Target: winged helix-turn-helix domain-containing protein, possibly a single domain of it.

Target sequence: MNGYYVLPILHEDRLIGRIDPKMDRKTGVLHINNIYHEKDASMTHRTGKQIASAIEDLGMFLGAKKIETPRTVPEGWRKALKEL

Starting binder sequence: GLAEAAAEILEKDGILTLRWLIVNSKGEKAEFTLKVPKSEPESESEKYLDEFLKEIEKKMDELGFSENAKKIIIEFFKQVKEEFLKQ

Here is the predicted structure of the unmutated complex.
């Protein structure tokens, strides 16, 4: 049985979000099924770029060839996440 | 920047592997790997996991993780440890 686990994302020692990843080993696609934000999370493009970077780190760690983000994402992070 | 952690549990050829990733707020990364034969008694597997966590904690100190970030990551490790021991 294989599994993968991802810590909710921390900014300045606070939880700001979490992602719901699903790695498809047959296709090499990392599907991000959901991206959630905490109430206090910064909804800026800068933070969105940092969230995108964290998702890329996860993809590299799991050996993904491609990353797919969900249709609906936190609005403040949308532009950065489309660039994945 | 952001701090992050992730884990992967793999089983292949009777060997359980725990892969662990930490990334500090500057984007500096460390990866760790623990391999334990599935035949290993649970008490020995738990000992190896505890030693593995100590190694991760030392690296978190070297990479400048705050005490609060370390506490959150250690709590996450305990959850993954329970999943690993169930395999």
């Amino acid at each position: 049985m294989n599994g993968y686990y991802v810590l909710p994302i921390l900014h300045e020692d606070r939880l700001i979000g979490r992602i719901d990843p699903k790695m498809d080993r047959k296709t090499g696609v990392l599907h991000i099924n959901n991206i959630y934000h905490e109430k206090d999370a910064s909804m800026t493009h800068r933070t969105g770029k940092q969230i995108a970077s964290a998702i890329e780190d996860l993809g590299m760690f799991l050996g993904a060839k491609k990353i797919e983000t969900p249709r609906t994402v936190p609005e403040g992070w949308r532009k950065a996440l489309k660039e994945l | 920047g952001l701090a992050e952690a992730a884990a992967e549990i793999l089983e292949k050829d009777g060997i359980l592997t725990l892969r662990w990733l930490i990334v500090n707020s500057k984007g500096e990364k460390a990866e760790f790997t623990l391999k334990v034969p599935k035949s290993e008694p649970e008490s020995e597997s738990e000992k190896y996991l505890d030693e593995f966590l100590k190694e991760i904690e030392k690296k978190m100190d070297e990479l400048g993780f705050s005490e609060n970030a370390k506490k959150i990551i250690i709590e996450f490790f305990k959850q993954v440890k329970e999943e690993f021991l169930k395999q």

Nothing here is measured: all structures and effects on binding are computed predictions.

## Step 1: position 11

The mutation E to T at binder position 11 is classified as strongly affinity-reducing in the prediction. E11, in the first strand, hydrogen-bonds through the backbone to target N2, whereas threonine bonds to target G3 and Y5. The pose shifts and binder L2 loses target I9, Q50 and I51, which may outweigh the new bonds. The starting design remains the incumbent, the best so far.

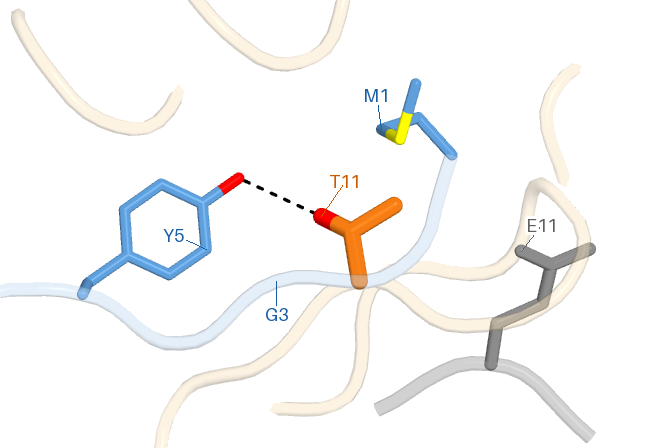
E to T at position 11 near target M1, G3 and Y5, with the old binder overlaid on the new pose, the old side chain gray, the new orange and target residues blue. Dashes in these pictures mark polar contacts in a single prediction; only those that persist from model to model count as bonds in the text.

## Step 2: position 19

R to V at position 19 seems to diminish predicted affinity sharply. In the second strand, R19 lies against target F61 and hydrogen-bonds to its backbone; valine keeps only the packing. Binder I9, F76 and V80 also lose target Y5, a possible source of the penalty. The mutation is dropped.

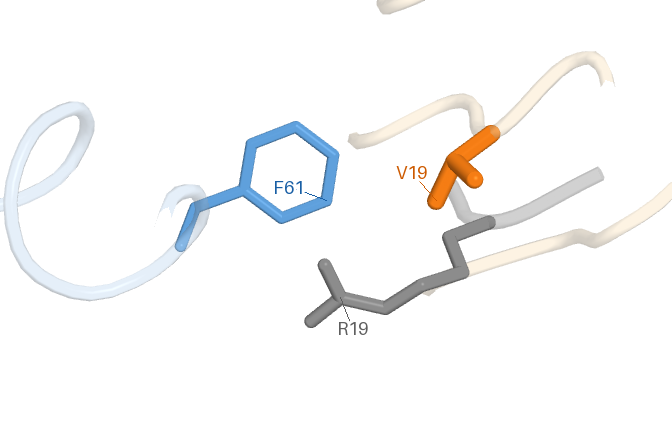
R to V at position 19, with target F61.

## Step 3: position 5

The mutant with A to Y at position 5 looks like a setback for predicted binding and is discarded. This first-strand alanine only grazes target L7, while tyrosine reaches target P8 and L10. Binder F76 and E83 lose target Y5, suggesting that the ring disturbs how the second helix sits.

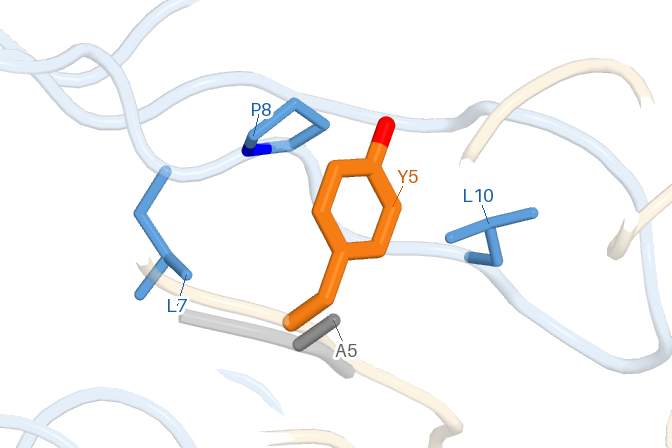
A to Y at position 5, with target L7, P8 and L10.

## Step 4: position 8

The sequence containing E to F at position 8 is predicted to bind more loosely. E8, in the first strand, touches target L62 and forms a salt bridge with target R25. Phenylalanine rests against both and target G3, but apparently cannot compensate for the lost charge pairing. E8 stays.

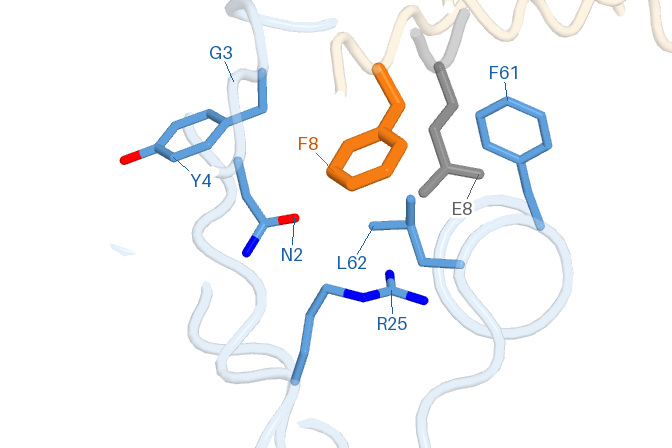
E to F at position 8, with target G3, Y4, R25 and L62.

## Step 5: position 19

With R to A at position 19, predicted binding is essentially unchanged, and the incumbent stands. Alanine still touches target F61 without hydrogen-bonding to its backbone. That bond therefore appears dispensable, and its loss alone cannot explain the valine result.

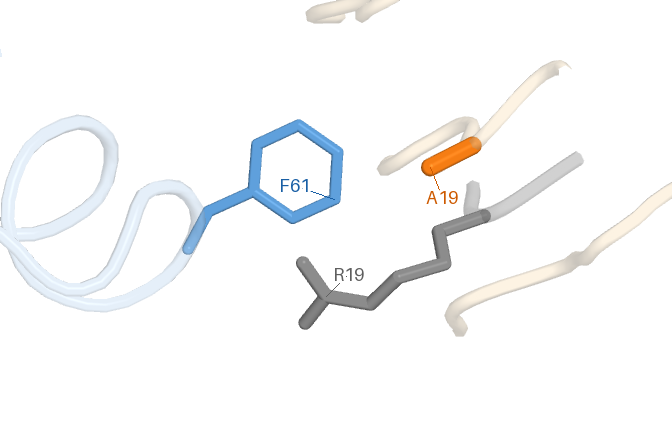
R to A at position 19, with target F61.

## Step 6: position 4

The computed effect of E to R at position 4 is favorable. E4, in the first strand, touches target A54 but puts a negative charge near target D57. Arginine replaces that likely repulsion with a salt bridge and also contacts target I9; either could help. This mutant becomes the incumbent.

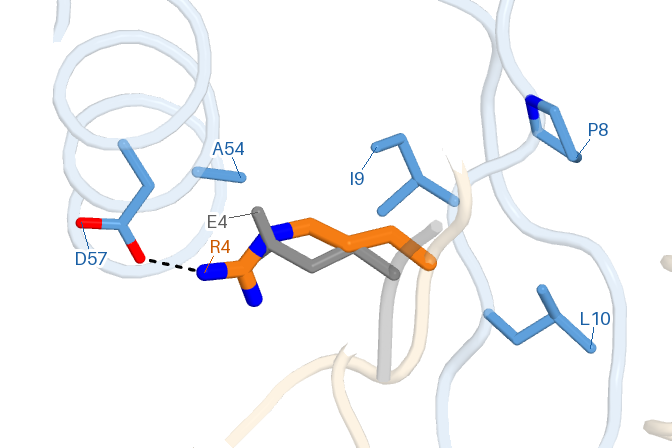
E to R at position 4, with target I9, A54 and D57.

## Step 7: positions 20, 76 and 78

The mutant combining W to F at position 20, F to Y at position 76 and K to N at position 78 is classified as affinity-enhancing in the prediction. In the second helix, Y76 keeps the contacts of phenylalanine with target Y5, L7 and P8 and adds V6. Either ring at position 20 only brushes target F61, and neither residue at position 78 makes steady contact. No single mutation can be credited, and all three are carried forward.

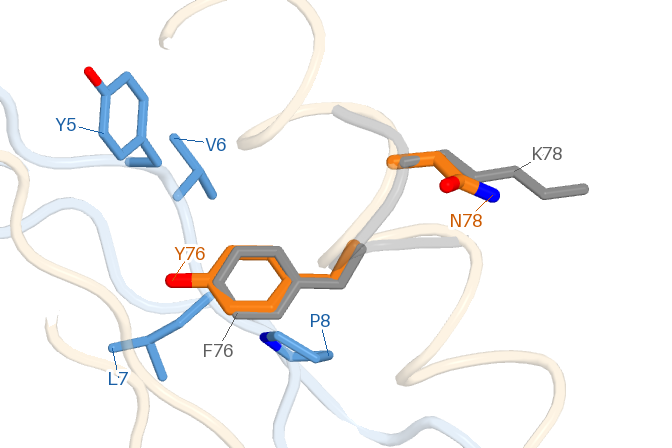
F to Y at position 76 and K to N at position 78, with target Y5, V6, L7 and P8.

## Step 8: position 8

E to L at position 8 seems to weaken predicted affinity greatly and is rejected. In the incumbent, E8 packs against and hydrogen-bonds to target Y4, besides pairing with R25 and touching L62. Leucine retains only L62. As with phenylalanine, a nonpolar side chain appears to be a poor substitute for the carboxylate.

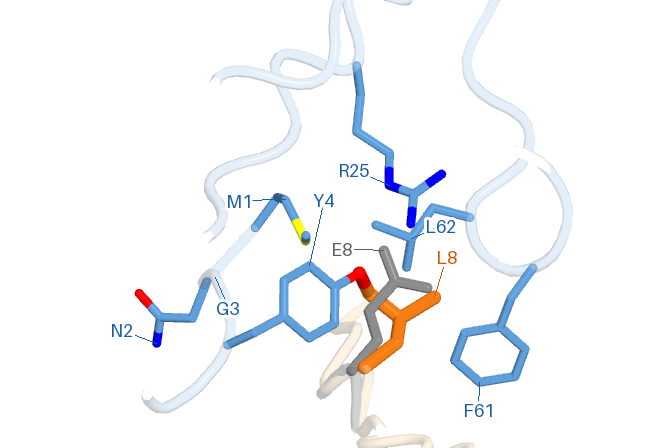
E to L at position 8, with target Y4, R25 and L62.

## Step 9: positions 5, 72 and 76

Together, A to L at position 5, I to R at position 72 and Y to I at position 76 look like a major setback for modelled binding. Binder L5 gains a firmer contact with target P8. However, I72 in the second helix covers target P8, L10 and L15, while arginine makes only glancing contacts, and I76 keeps only P8 from the stretch Y5 to P8. Reduced hydrophobic packing is a plausible cause, and the set is discarded.

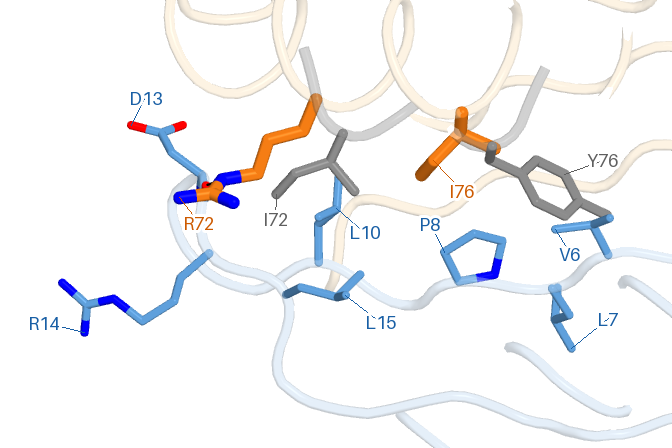
Y to I at position 76 and I to R at position 72, with target V6, P8, L10 and L15.

## Step 10: positions 2, 68 and 72

The sequence containing L to K at position 2, N to D at position 68 and I to M at position 72 is predicted to bind far more loosely. Binder L2, in the N-terminal loop, nestles among target I9, H11, I16, Q50 and I51; lysine reaches only L10 and Q50. D68 loses the hydrogen bond from asparagine to the backbone of target D13, and M72 retains only target L15. Any of these losses could contribute, and none of the mutations is kept.

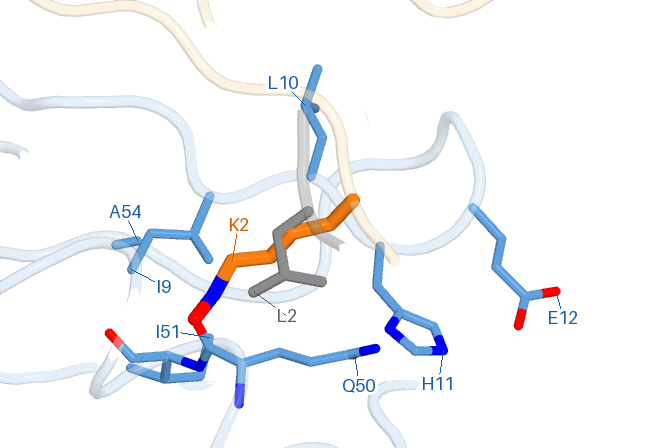
L to K at position 2, with target I9, L10, H11, Q50 and I51.

## Step 11: position 19

With R to Q at position 19, predicted binding deteriorates sharply relative to the incumbent. Glutamine removes a like-charge approach to target R25 but makes no steady target contact, and binder A6 also loses target F61. Uncovering F61 may be costly, although valine touches it and also fares badly, so the contacts explain this position only partly. R19 stays.

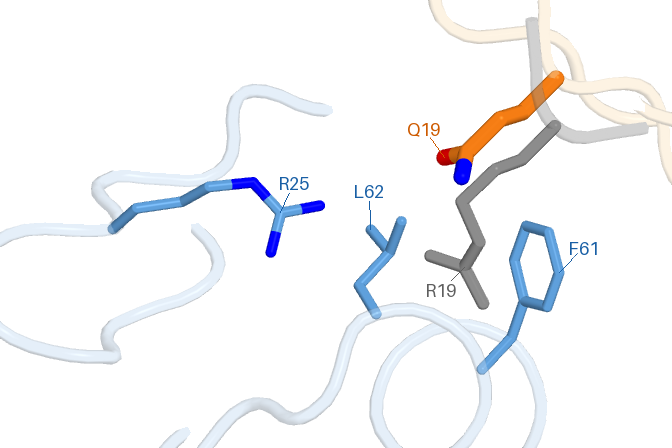
R to Q at position 19, with target R25, F61 and L62.

## Step 12: positions 4, 13 and 76

The computed effect of R to F at position 4, D to N at position 13 and Y to V at position 76 is strongly unfavorable. F4 gives up the salt bridge to target D57 while adding contact with target L7. V76 loses target Y5 and L7, and binder position 13, in a loop, has no steady contact either way. Binder E8 also loses target Y4. The causes cannot be separated, and the incumbent stands.

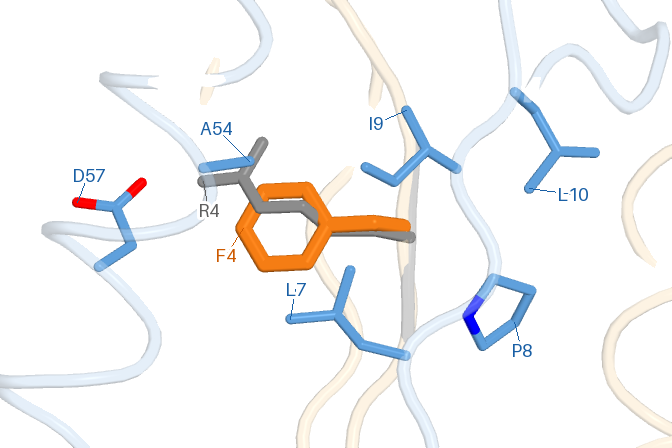
R to F at position 4, with target L7, I9, A54 and D57.

## Step 13: positions 3, 6 and 66

The mutant with A to V at position 3, A to W at position 6 and S to K at position 66 is classified as affinity-reducing in the prediction. V3 keeps the backbone hydrogen bond to target L10 and adds packing there and at E12. W6 extends beyond target F61 to L7, I9, I19, A54 and L58. K66, in a loop, loses serine's hydrogen bond to target D13. Binder I9 also loses its backbone pairing with target G3, so the extra bulk may strain the strand. The set is dropped.

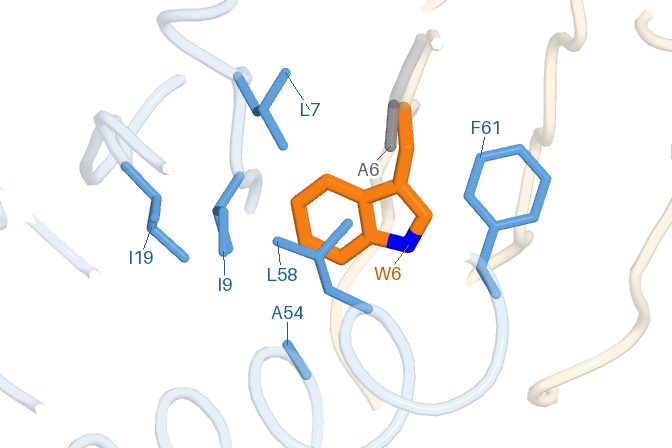
A to W at position 6, with target L7, I9, I19, A54, L58 and F61.

## Step 14: positions 2, 4 and 83

L to E at position 2, R to Q at position 4 and E to I at position 83 together seem to reduce predicted affinity severely. E2 loses the nonpolar target residues I9, I16 and I51. Q4 hydrogen-bonds to the backbone of target A54 but loses I9 and D57. I83 touches target Y5 as glutamate does, yet binder Y76 and V80 lose that ring. Poorer hydrophobic contact may again be responsible, and the set is rejected.

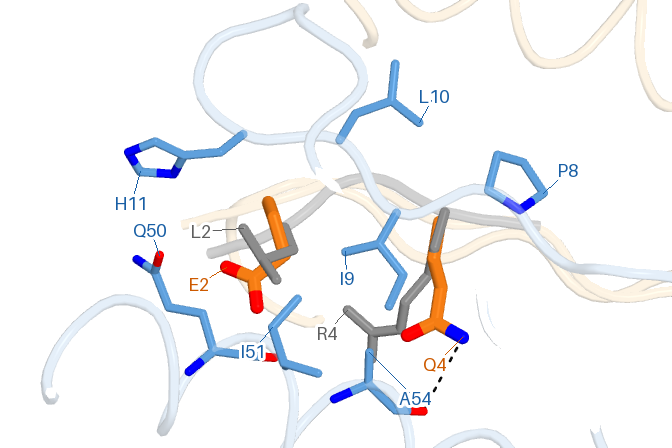
L to E at position 2 and R to Q at position 4, with target I9, H11, Q50, I51 and A54.

## Step 15: position 69

The mutant with A to L at position 69 looks like a loss for predicted binding and is not retained. This second-helix alanine lightly touches target L10 and D13, and leucine presses against both. Binder S66 loses packing with target D13, and binder L10 with target R25, but other contacts form, so the decline has no clear explanation.

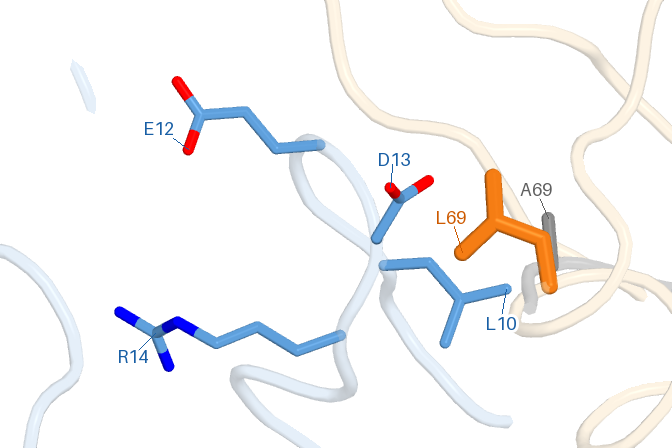
A to L at position 69, with target L10, E12, D13 and R14.

## Step 16: position 2

The sequence containing L to V at position 2 is predicted to bind much less tightly. Valine touches target I9, L10, H11 and Q50 but no longer reaches I16 or I51. This isolated mutation suggests that the site needs leucine's reach as well as its hydrophobicity. L2 stays.

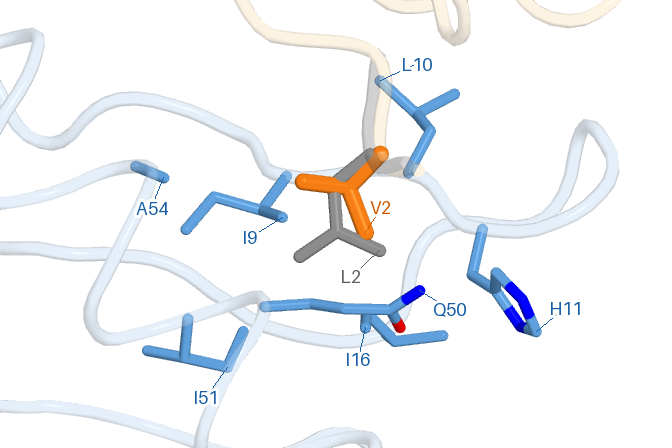
L to V at position 2, with target I9, I16, Q50 and I51.

## Step 17: position 4

With R to L at position 4, predicted binding improves, and this mutant becomes the incumbent. Leucine keeps the contacts with target I9 and A54 while forgoing the salt bridge to D57. Arginine's earlier benefit may therefore have come from removing the negative charge and reaching I9, a nonpolar contact that suits leucine.

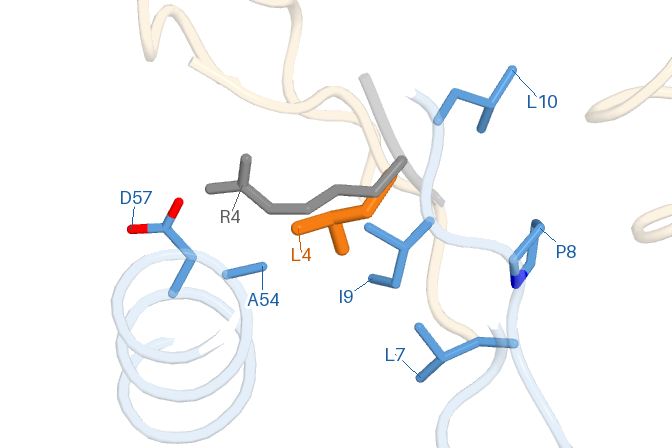
R to L at position 4, with target I9, A54 and D57.

## Final design

The best design carries E to L at position 4, W to F at position 20, F to Y at position 76 and K to N at position 78. It is predicted to bind far better than the start, with a confidently modelled interface.

Final binder sequence: GLALAAAEILEKDGILTLRFLIVNSKGEKAEFTLKVPKSEPESESEKYLDEFLKEIEKKMDELGFSENAKKIIIEYFNQVKEEFLKQ

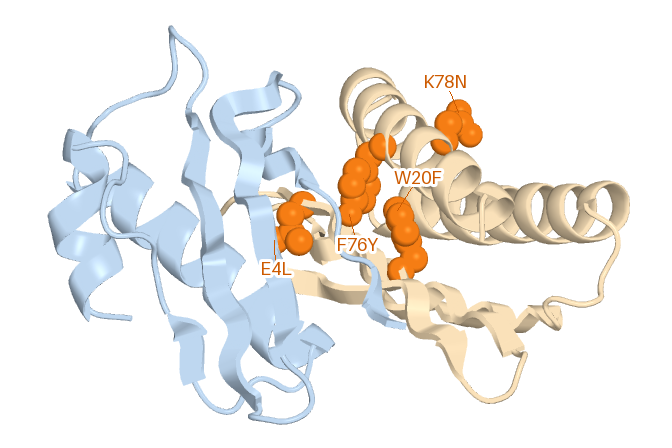
The final complex, with the target pale blue, the binder pale orange and side chains that differ from the start as orange spheres.

The predictions favor a binder whose first strand pairs its backbone at positions 3, 9 and 11 with target L10, G3 and M1. Along this edge they favor leucine at position 2, reaching target I16 and I51; leucine at position 4, against target I9 and A54; and glutamate at position 8, engaging target R25 and Y4. Glutamate is also preferred to threonine at position 11. Beside target F61, position 19 accepts arginine or alanine, but valine and glutamine fare poorly.

In the second helix, the favored designs have isoleucine at position 72 against target P8, L10 and L15, and an aromatic ring at position 76 over target Y5 to P8, although neither position is varied alone. The predictions disfavor negative charge at position 4, a shorter side chain at position 2, nonpolar replacements at position 8, and added bulk at positions 5 and 69, even where it creates new contacts.